Interviewer: How does a minibinder cover a helical surface where aromatic and aliphatic side chains lie exposed beside charged ones? The target is a PIN domain nuclease from Bacteroidota.

Target sequence: MKILLDTHVFIWFAEDDPRLPDEMKRIIEKPWHQVCVSYATFWKIALMVQSGELPASASITEMMEQTIDNGIEIVPLKLEHISRLGTLESHHEEIFERMLAAQALAENLIIVSDNPVYQAYGVPKLWSTPK

Starting binder: QSPFSEEELERLEAILYNMEERPAEALAYRRRLKKFKKKSKDGGGPSDEEVEEYEEEWAEMDEEFQEEFVEDLRYFEQVFKNWDEARKQ

Modelled complex:
């Protein structure tokens, strides 16, 4: 499958953070998936570092290098994605979730996230929680 | 029809071009620096002064990338903030 990590899933996966359920980490690591992350996720990370929400442990270029070295594709935004963003109904106040939704719809990606907003946008979502 | 002005489209297209080009340039340069430093340790490679010069060049390139990266983000946010406000009125 071609899967798109949302921002917090990407951060948790990259940092081996226990907030990412082991089942989800195992799914992401399956060799038959094409794992992607949006260029926009790095914009969000830059903001989180500036606000103090994330530590400044590496530069954006270092993070991108590590991402590619780990076999994760960084997908750029296209003008089509930007245009689609402007036509999406506002189900959520945050622009970054709308950007990822627009990109996933345009590129036929399945988003990896527990955020219910993606269902509201009609984006196929992959998430599993153990009971 | 595009929801963006002609000026907005021109600037957005420049940002999109940078999204494709700048990560590849920065990564290529970073990888070259790593190889250069490895050769210096093995002997017969670049001097300590040459390694230091490359490191300074990398730091300058990385700083320039970060500045442009944030600048592109600020513009993108401005465009969508303005667009959202126009839709609400």
């Amino acid at each position: 499958m071609k899967i798109l990590l949302d921002t917090h899933v990407f951060i948790w996966f990259a940092e081996d953070d226990p907030r990412l359920p082991d089942e989800m980490k195992r799914i992401i690591e399956k060799p038959w998936h094409q794992v992607c992350v949006s260029y926009a996720t790095f914009w969000k990370i830059a903001l989180m570092v500036q606000s103090g929400e994330l530590p400044a442990s590496a530069s954006i270029t270092e993070m991108m290098e590590q991402t590619i070295d780990n076999g994760i594709e960084i997908v750029p935004l296209k003008l089509e994605h930007i245009s689609r963003l402007g036509t999406l109904e506002s189900h959520h106040e945050e622009i970054f979730e709308r950007m990822l939704a627009a990109q996933a719809l345009a590129e036929n990606l399945i988003i990896v996230s527990d955020n219910p907003v993606y269902q509201a946008y009609g984006v196929p979502k992959l998430w599993s929680t153990p009971k | 029809q595009s929801p963006f002005s002609e000026e907005e489209l021109e600037r957005l297209e420049a940002i999109l071009y940078n999204m494709e080009e700048r990560p590849a340039e920065a990564l290529a340069y970073r990888r070259r620096l790593k190889k250069f430093k490895k050769k210096s340790k093995d002997g017969g490679g670049p001097s300590d002064e040459e390694v230091e010069e490359y490191e300074e060049e990398w730091a300058e390139m990385d700083e320039e990338f970060q500045e442009e990266f944030v600048e592109d983000l600020r513009y993108f946010e401005q465009v969508f903030k303005n667009w959202d406000e126009a839709r609400k009125q």

Designer: It has to bury oily groups while leaving polar ones with partners or water. Every structure and outcome here is a computed prediction, untested by experiment. Each candidate edits the binder and is compared with the current lead, initially the starting design.

Interviewer: Take arginine 30 to tyrosine, glutamate 77 to leucine and lysine 81 to arginine.

Designer: Arg30, in the binder's first helix, forms salt bridges with target Glu62 and Glu65. In its second helix, Glu77 grazes target Leu47 and Phe96, and Lys81 has no regular partner. The combination is predicted to be severely damaging. No reliable binding arrangement emerges, so contacts cannot identify the cause.

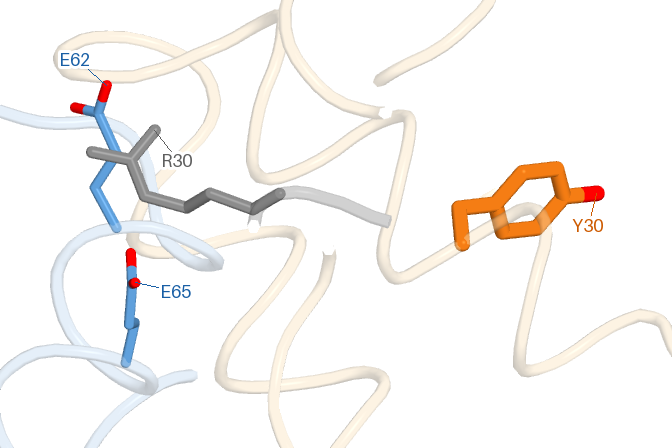
Arginine 30 to tyrosine, overlaid on the starting pose near target Glu62 and Glu65, with the old side chain gray, the new orange and target residues blue. Throughout, dashed lines are the polar contacts of just the one model drawn; the text follows the consensus of the predictions, so the two can differ.

Interviewer: What about methionine 19 to tyrosine with aspartate 72 to valine?

Designer: Met19 rests against target Tyr39, Trp43 and Leu77, while Asp72 brushes Trp43. This pair is predicted to be very damaging. Val72 settles against Trp43, but Tyr19 hardly reaches the target's aromatics. A rigid ring may fit poorly where flexible methionine nestles.

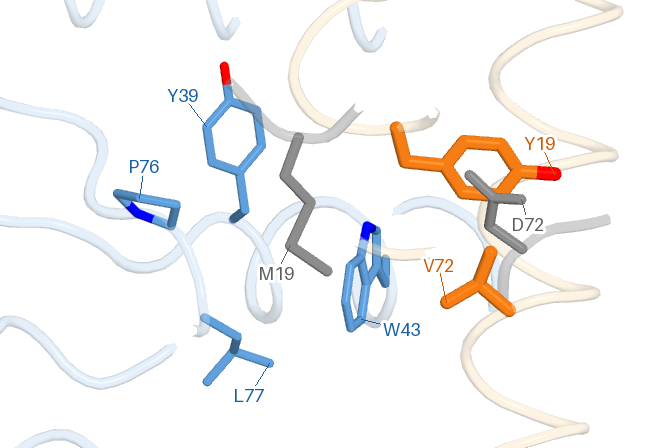
Methionine 19 to tyrosine and aspartate 72 to valine, with target Tyr39, Trp43 and Leu77.

Interviewer: And arginine 11 to lysine, proline 23 to alanine and arginine 30 to tyrosine?

Designer: Arg11 makes no lasting contact, Pro23 touches target Tyr39 and Met64, and Arg30 has its salt bridges. These edits are predicted to be damaging. Ala23 keeps only Tyr39, and Tyr30 lies against target Thr61, Glu62 and Glu65 without charge pairing. Which change matters is unresolved.

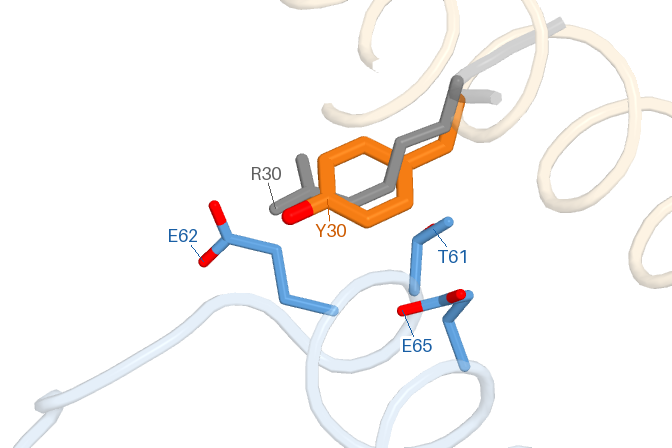
Arginine 30 to tyrosine, beside target Thr61, Glu62 and Glu65.

Interviewer: Consider phenylalanine 4 to alanine, phenylalanine 69 to lysine and leucine 73 to tyrosine.

Designer: Phe4, in a loop, touches target Ile82. Phe69 fills a hydrophobic patch including target Phe42, Trp43, Ile60 and Met64, and Leu73 meets target Trp43, Leu47 and Phe96. The set is predicted to be heavily damaging. Ala4 loses contact, Lys69 hydrogen-bonds to target Tyr39 but abandons much of the patch, and Tyr73 adds target Ile95. Charge in an oily spot, or crowding by tyrosine, could be responsible.

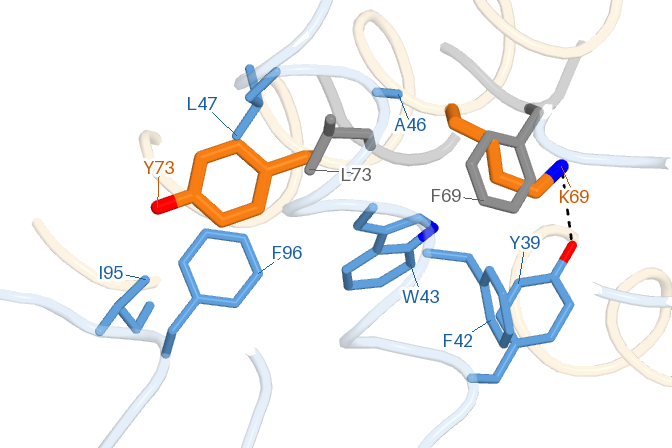
Phenylalanine 69 to lysine and leucine 73 to tyrosine, around target Tyr39, Trp43 and Leu47.

Interviewer: How about leucine 9 to asparagine and valine 70 to threonine?

Designer: Leu9 leans on target Leu79, and Val70 skims target Gln50. Both together are predicted to be tolerated. The replacements only graze those same partners, suggesting that these positions contribute little.

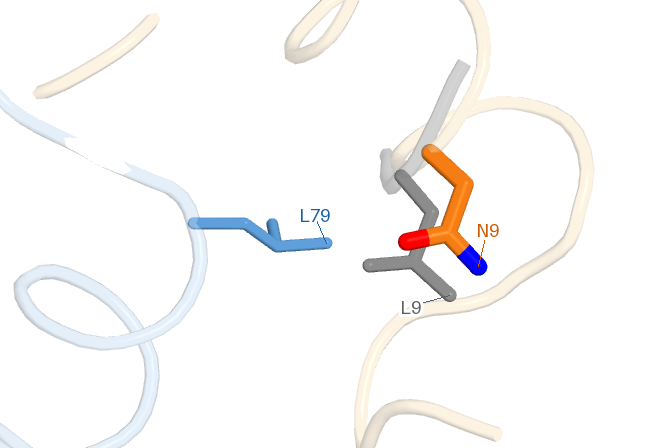
Leucine 9 to asparagine, near target Leu79.

Interviewer: Leucine 12 to alanine, with phenylalanine 80 to tyrosine?

Designer: Leu12 has no consistent partner, while Phe80 sits against target Ile82, Leu85 and Ile95. This candidate is predicted to be damaging. Ala12 brushes target Leu79. Tyr80 hydrogen-bonds to target Arg98 but leaves Ile82 and Leu85, so its hydroxyl may draw the ring away from useful nonpolar contact.

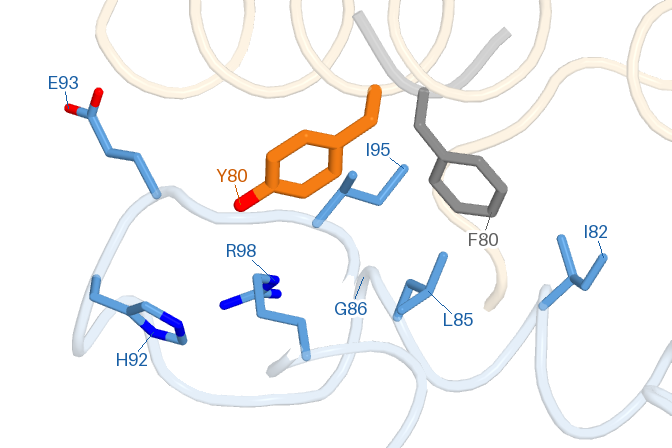
Phenylalanine 80 to tyrosine, among target Ile82, Leu85, Ile95 and Arg98.

Interviewer: What happens with glutamate 20 to alanine, phenylalanine 65 to glutamate and phenylalanine 76 to valine?

Designer: Glu20 touches target Pro76, Phe65 covers target Ile60 and Thr61, and Phe76 spans target Trp43, Ile82 and Met99. The result is predicted to be severely damaging. The binder has no dependable placement, plausibly because removing both rings strips away too much hydrophobic surface.

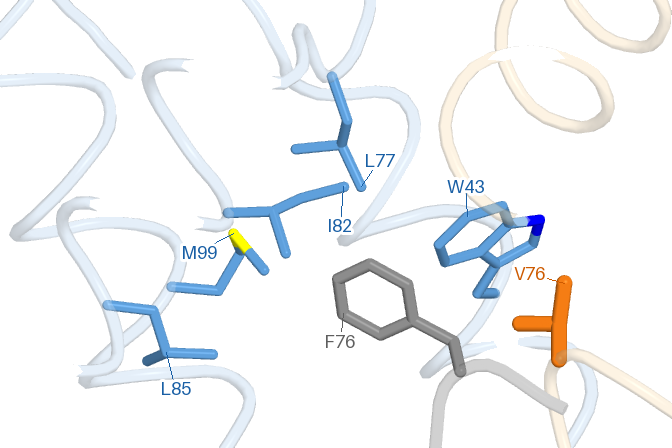
Phenylalanine 76 to valine, with target Trp43, Ile82 and Met99.

Interviewer: And leucine 9 to asparagine, arginine 31 to lysine and phenylalanine 76 to alanine?

Designer: Leu9 touches target Leu79, Arg31 pairs with target Asp69, and Phe76 fills the space beside target Trp43. These changes are predicted to be damaging. Asn9 grazes Leu79, Lys31 loses the salt bridge, and Ala76 retains only Trp43. Since Asn9 is accepted elsewhere, suspicion falls on the missing ring or salt bridge.

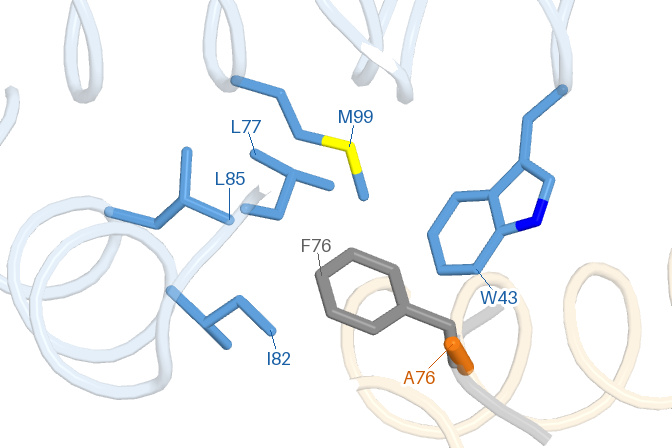
Phenylalanine 76 to alanine, with target Trp43, Ile82 and Met99.

Interviewer: Suppose we take leucine 16 to proline and lysine 34 to arginine.

Designer: Leu16 contacts target Leu77, Lys78, Leu79 and Ile82, and Lys34 pairs with target Glu65. The candidate is predicted to be strongly damaging. Arg34 preserves the salt bridge, but Pro16 holds only Leu77. Proline lacks a backbone amide hydrogen and probably distorts the first helix.

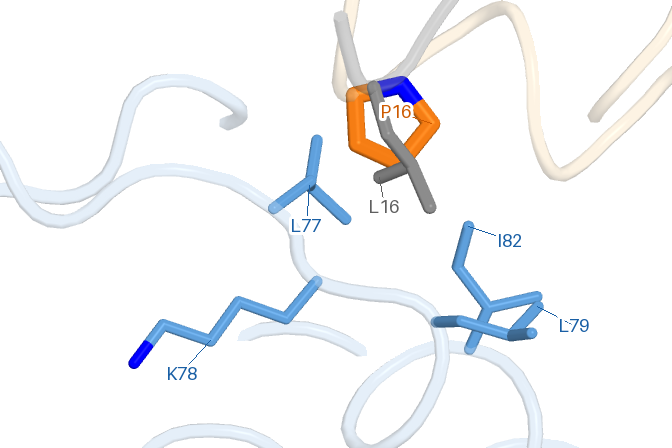
Leucine 16 to proline, facing target Leu77, Lys78, Leu79 and Ile82.

Interviewer: What of proline 3 to methionine, proline 23 to alanine and leucine 73 to alanine?

Designer: Pro3 has no regular partner, Pro23 meets target Tyr39 and Met64, and Leu73 meets target Trp43, Leu47 and Phe96. This combination is predicted to be advantageous and becomes the current lead. Met3 stays unengaged and Ala23 keeps both partners. Ala73 gives up Phe96, which the binder's Phe76 now reaches. A smaller side chain may let the helix settle, though no edit is isolated.

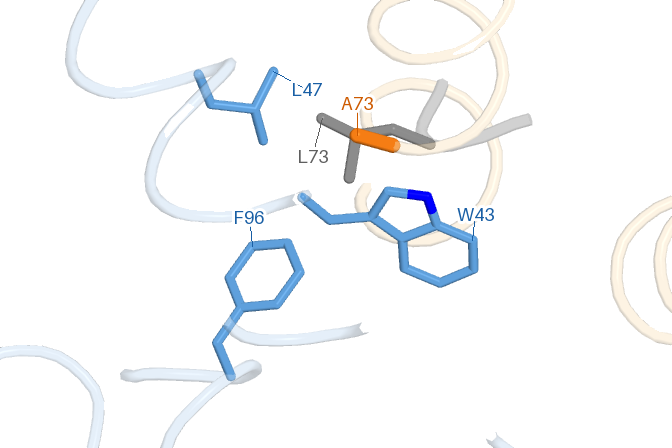
Leucine 73 to alanine, beside target Trp43, Leu47 and Phe96.

Interviewer: Phenylalanine 69 to glutamine, plus arginine 87 to tyrosine?

Designer: Phe69 occupies its hydrophobic patch. Arg87 hydrogen-bonds to the backbone of target Gly86 and Leu88, close to the like-charged target Arg98. The pair is predicted to be tolerated, leaving the lead unchanged. Tyr87 disengages, while Gln69 hydrogen-bonds to target Tyr39 and Trp43. Those bonds, or relief of repulsion, may offset the lost packing.

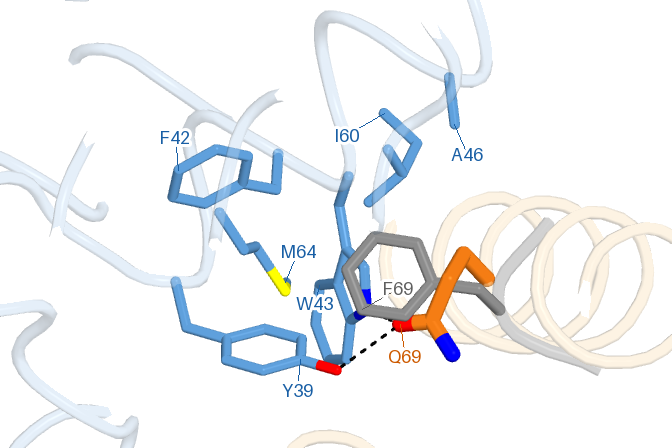
Phenylalanine 69 to glutamine, with target Tyr39, Phe42, Trp43 and Ile60.

Interviewer: How do leucine 16 to methionine and aspartate 84 to alanine fare?

Designer: Leu16 lies along the target from Leu77 to Ile82, and Asp84 pairs with target Arg98. They are predicted to be tolerated, without gain. Met16 keeps all of leucine's partners, as suits a similar nonpolar chain. Ala84 loses the salt bridge, which seems dispensable.

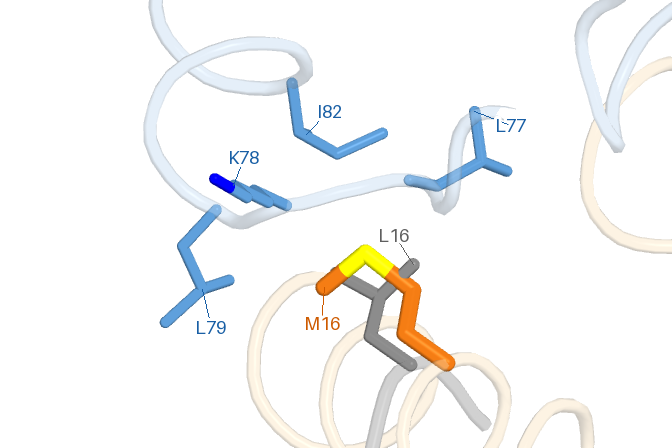
Leucine 16 to methionine, facing target Leu77, Lys78, Leu79 and Ile82.

Interviewer: Consider isoleucine 15 to leucine, aspartate 62 to serine and phenylalanine 76 to serine.

Designer: Ile15 touches target Trp43, Asp62 hydrogen-bonds to target Ser59 and Thr61, and Phe76 contacts target Trp43, Ile82, Phe96 and Met99. Together these are predicted to be damaging. Leu15 keeps its partner, Ser62 loses the hydrogen bonds, and Ser76 retains only Trp43. Every candidate shrinking Phe76 suffers, suggesting its bulk matters, although other edits always accompany it.

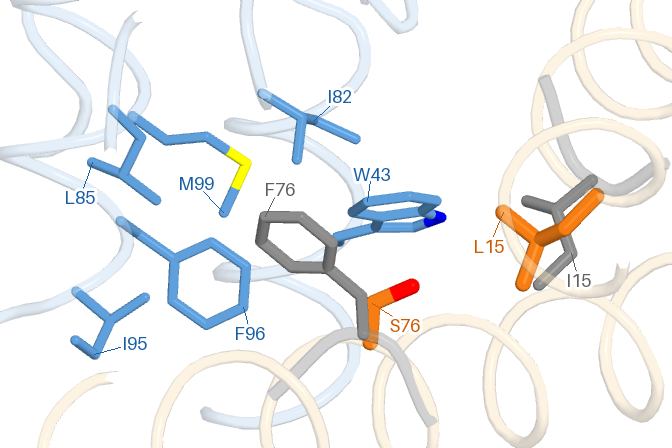
Phenylalanine 76 to serine and isoleucine 15 to leucine, around target Trp43, Ile82 and Phe96.

Interviewer: And leucine 27 to valine with arginine 30 to tyrosine?

Designer: Leu27 touches target Thr61, Met64 and Glu65, and Arg30 bridges to target Glu62 and Glu65. This pairing is predicted to be advantageous, giving a new current lead. Val27 keeps Glu65. Tyr30 covers Thr61 and both glutamates, hydrogen-bonding to Glu62, while the binder's Arg31 gains a salt bridge to Glu65. Tyr30 also appears in damaging candidates, so context probably matters, perhaps the room valine leaves.

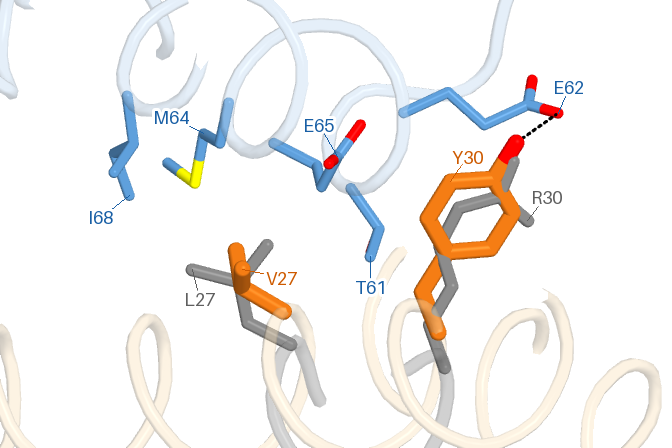
Arginine 30 to tyrosine and leucine 27 to valine, against target Thr61, Glu62 and Glu65.

Interviewer: What about phenylalanine 80 to isoleucine and tryptophan 83 to tyrosine?

Designer: Phe80 contacts target Ile82, Leu85 and Ile95, and Trp83 rests on target Gly86. The edits are predicted to be advantageous, and both enter the current lead. Ile80 keeps Leu85 and Ile95, while Tyr83 adds a hydrogen bond to the Gly86 backbone. Staying nonpolar at 80 while gaining that bond may explain the benefit.

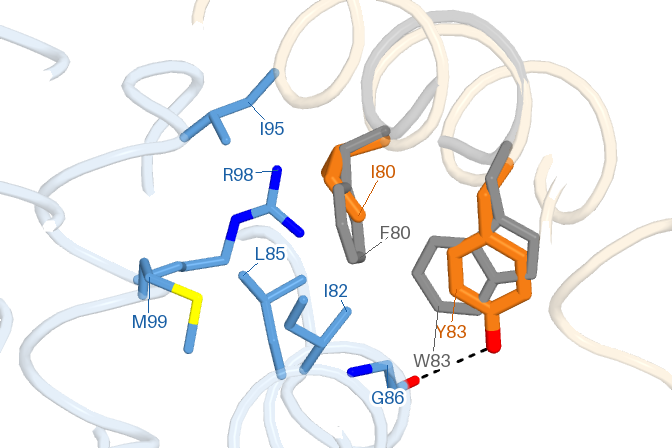
Phenylalanine 80 to isoleucine and tryptophan 83 to tyrosine, near target Leu85, Gly86 and Ile95.

Interviewer: Take alanine 23 to serine, glutamine 66 to histidine and arginine 87 to lysine.

Designer: Ala23 touches target Tyr39 and Met64. Gln66 hydrogen-bonds to the backbone of target Ile60, and Arg87 to that of target Gly86 and Leu88. This set is predicted to be tolerated, so the lead stands. Ser23 keeps its partners, His66 merely brushes Ile60, and Lys87 retains the Gly86 bond. The lost bonds seem to matter little.

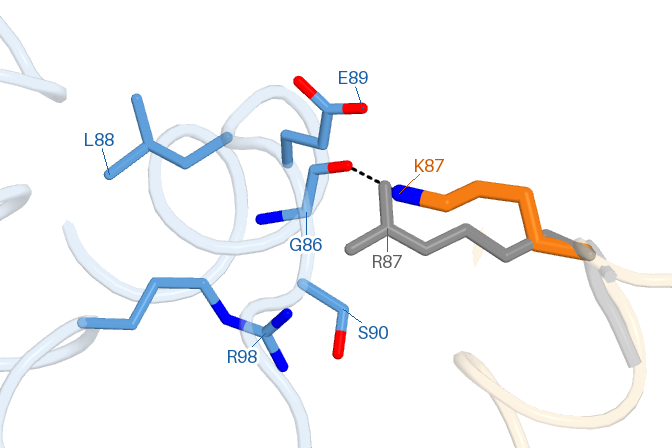
Arginine 87 to lysine, near target Gly86, Leu88 and Arg98.

Interviewer: Alanine 26 to methionine, with glutamine 66 to leucine?

Designer: Ala26 touches target Thr61, and Gln66 lies against target Ser59 and Ile60. The change is predicted to be tolerated, with no improvement. Met26 still meets Thr61, and Leu66 only skims target Ala46 and Ile60. Again, glutamine's hydrogen bond appears optional.

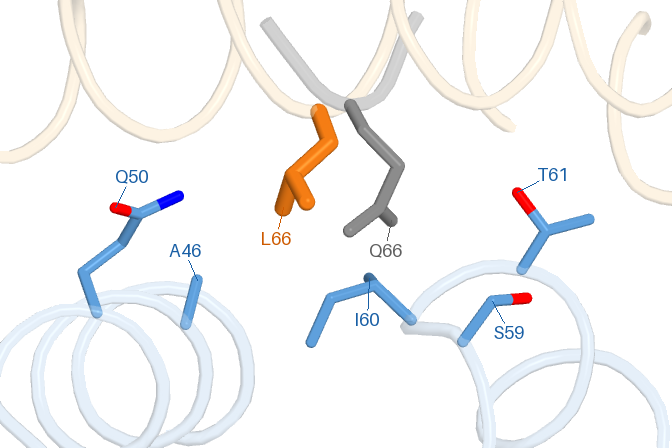
Glutamine 66 to leucine, near target Ala46, Ser59 and Ile60.

Interviewer: And glutamate 20 to histidine with alanine 26 to methionine?

Designer: Glu20 rests on target Pro76, and Ala26 on target Thr61. These too are predicted to be tolerated and are not carried forward. His20 grazes Pro76 and target Tyr39, while Met26 finds no additional partner, so the extra bulk apparently buys nothing.

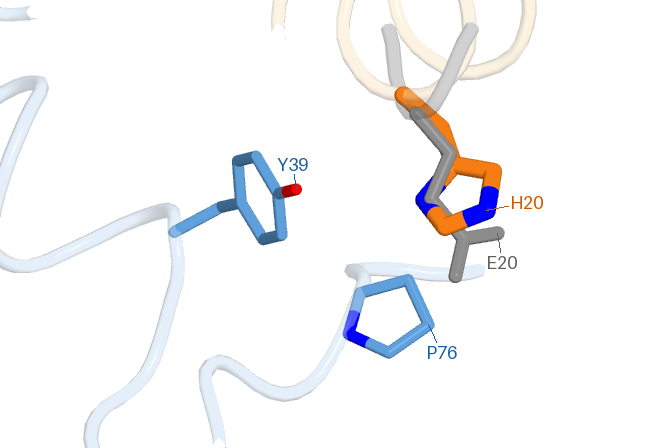
Glutamate 20 to histidine, beside target Tyr39 and Pro76.

Interviewer: Which design comes out best overall?

Designer: The one carrying Met3, Ala23, Val27, Tyr30, Ala73, Ile80 and Tyr83. It is predicted to be far better than the start, with a confidently modelled interface.

Final binder: QSMFSEEELERLEAILYNMEERAAEAVAYYRRLKKFKKKSKDGGGPSDEEVEEYEEEWAEMDEEFQEEFVEDARYFEQVIKNYDEARKQ

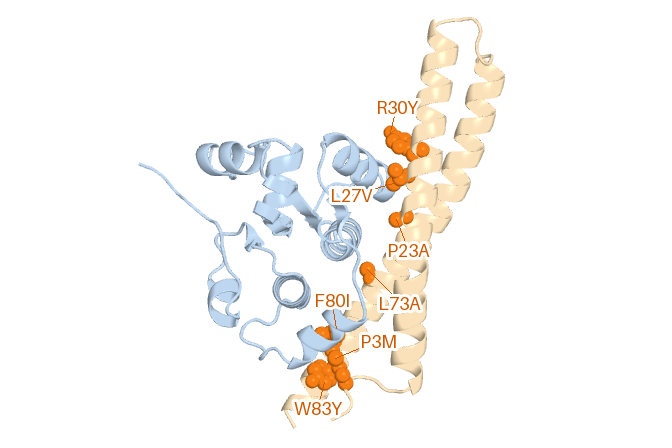
The final complex, with the target pale blue, the binder pale orange and side chains that differ from the start as orange spheres.

Interviewer: So what does this target want from a binder?

Designer: The predictions favor a nonpolar core around target Trp43: flexible methionine at binder position 19, a large ring at 76 and little bulk at 73. Position 69 accepts phenylalanine or hydrogen-bonding glutamine. Leucine or methionine at 16 covers target Leu77 to Ile82, and isoleucine at 80 meets target Leu85 and Ile95.

At the edges, they favor small side chains at binder positions 23 and 27, Tyr30 and basic neighbors facing the target's glutamates, and Tyr83 reaching the backbone of target Gly86. Positions 9, 26 and 66 look permissive.

They argue against proline at 16, shrinking Phe76, lysine at 69 and tyrosine at 19, 73 or 80. Because the edits come in groups, each of these preferences remains an inference.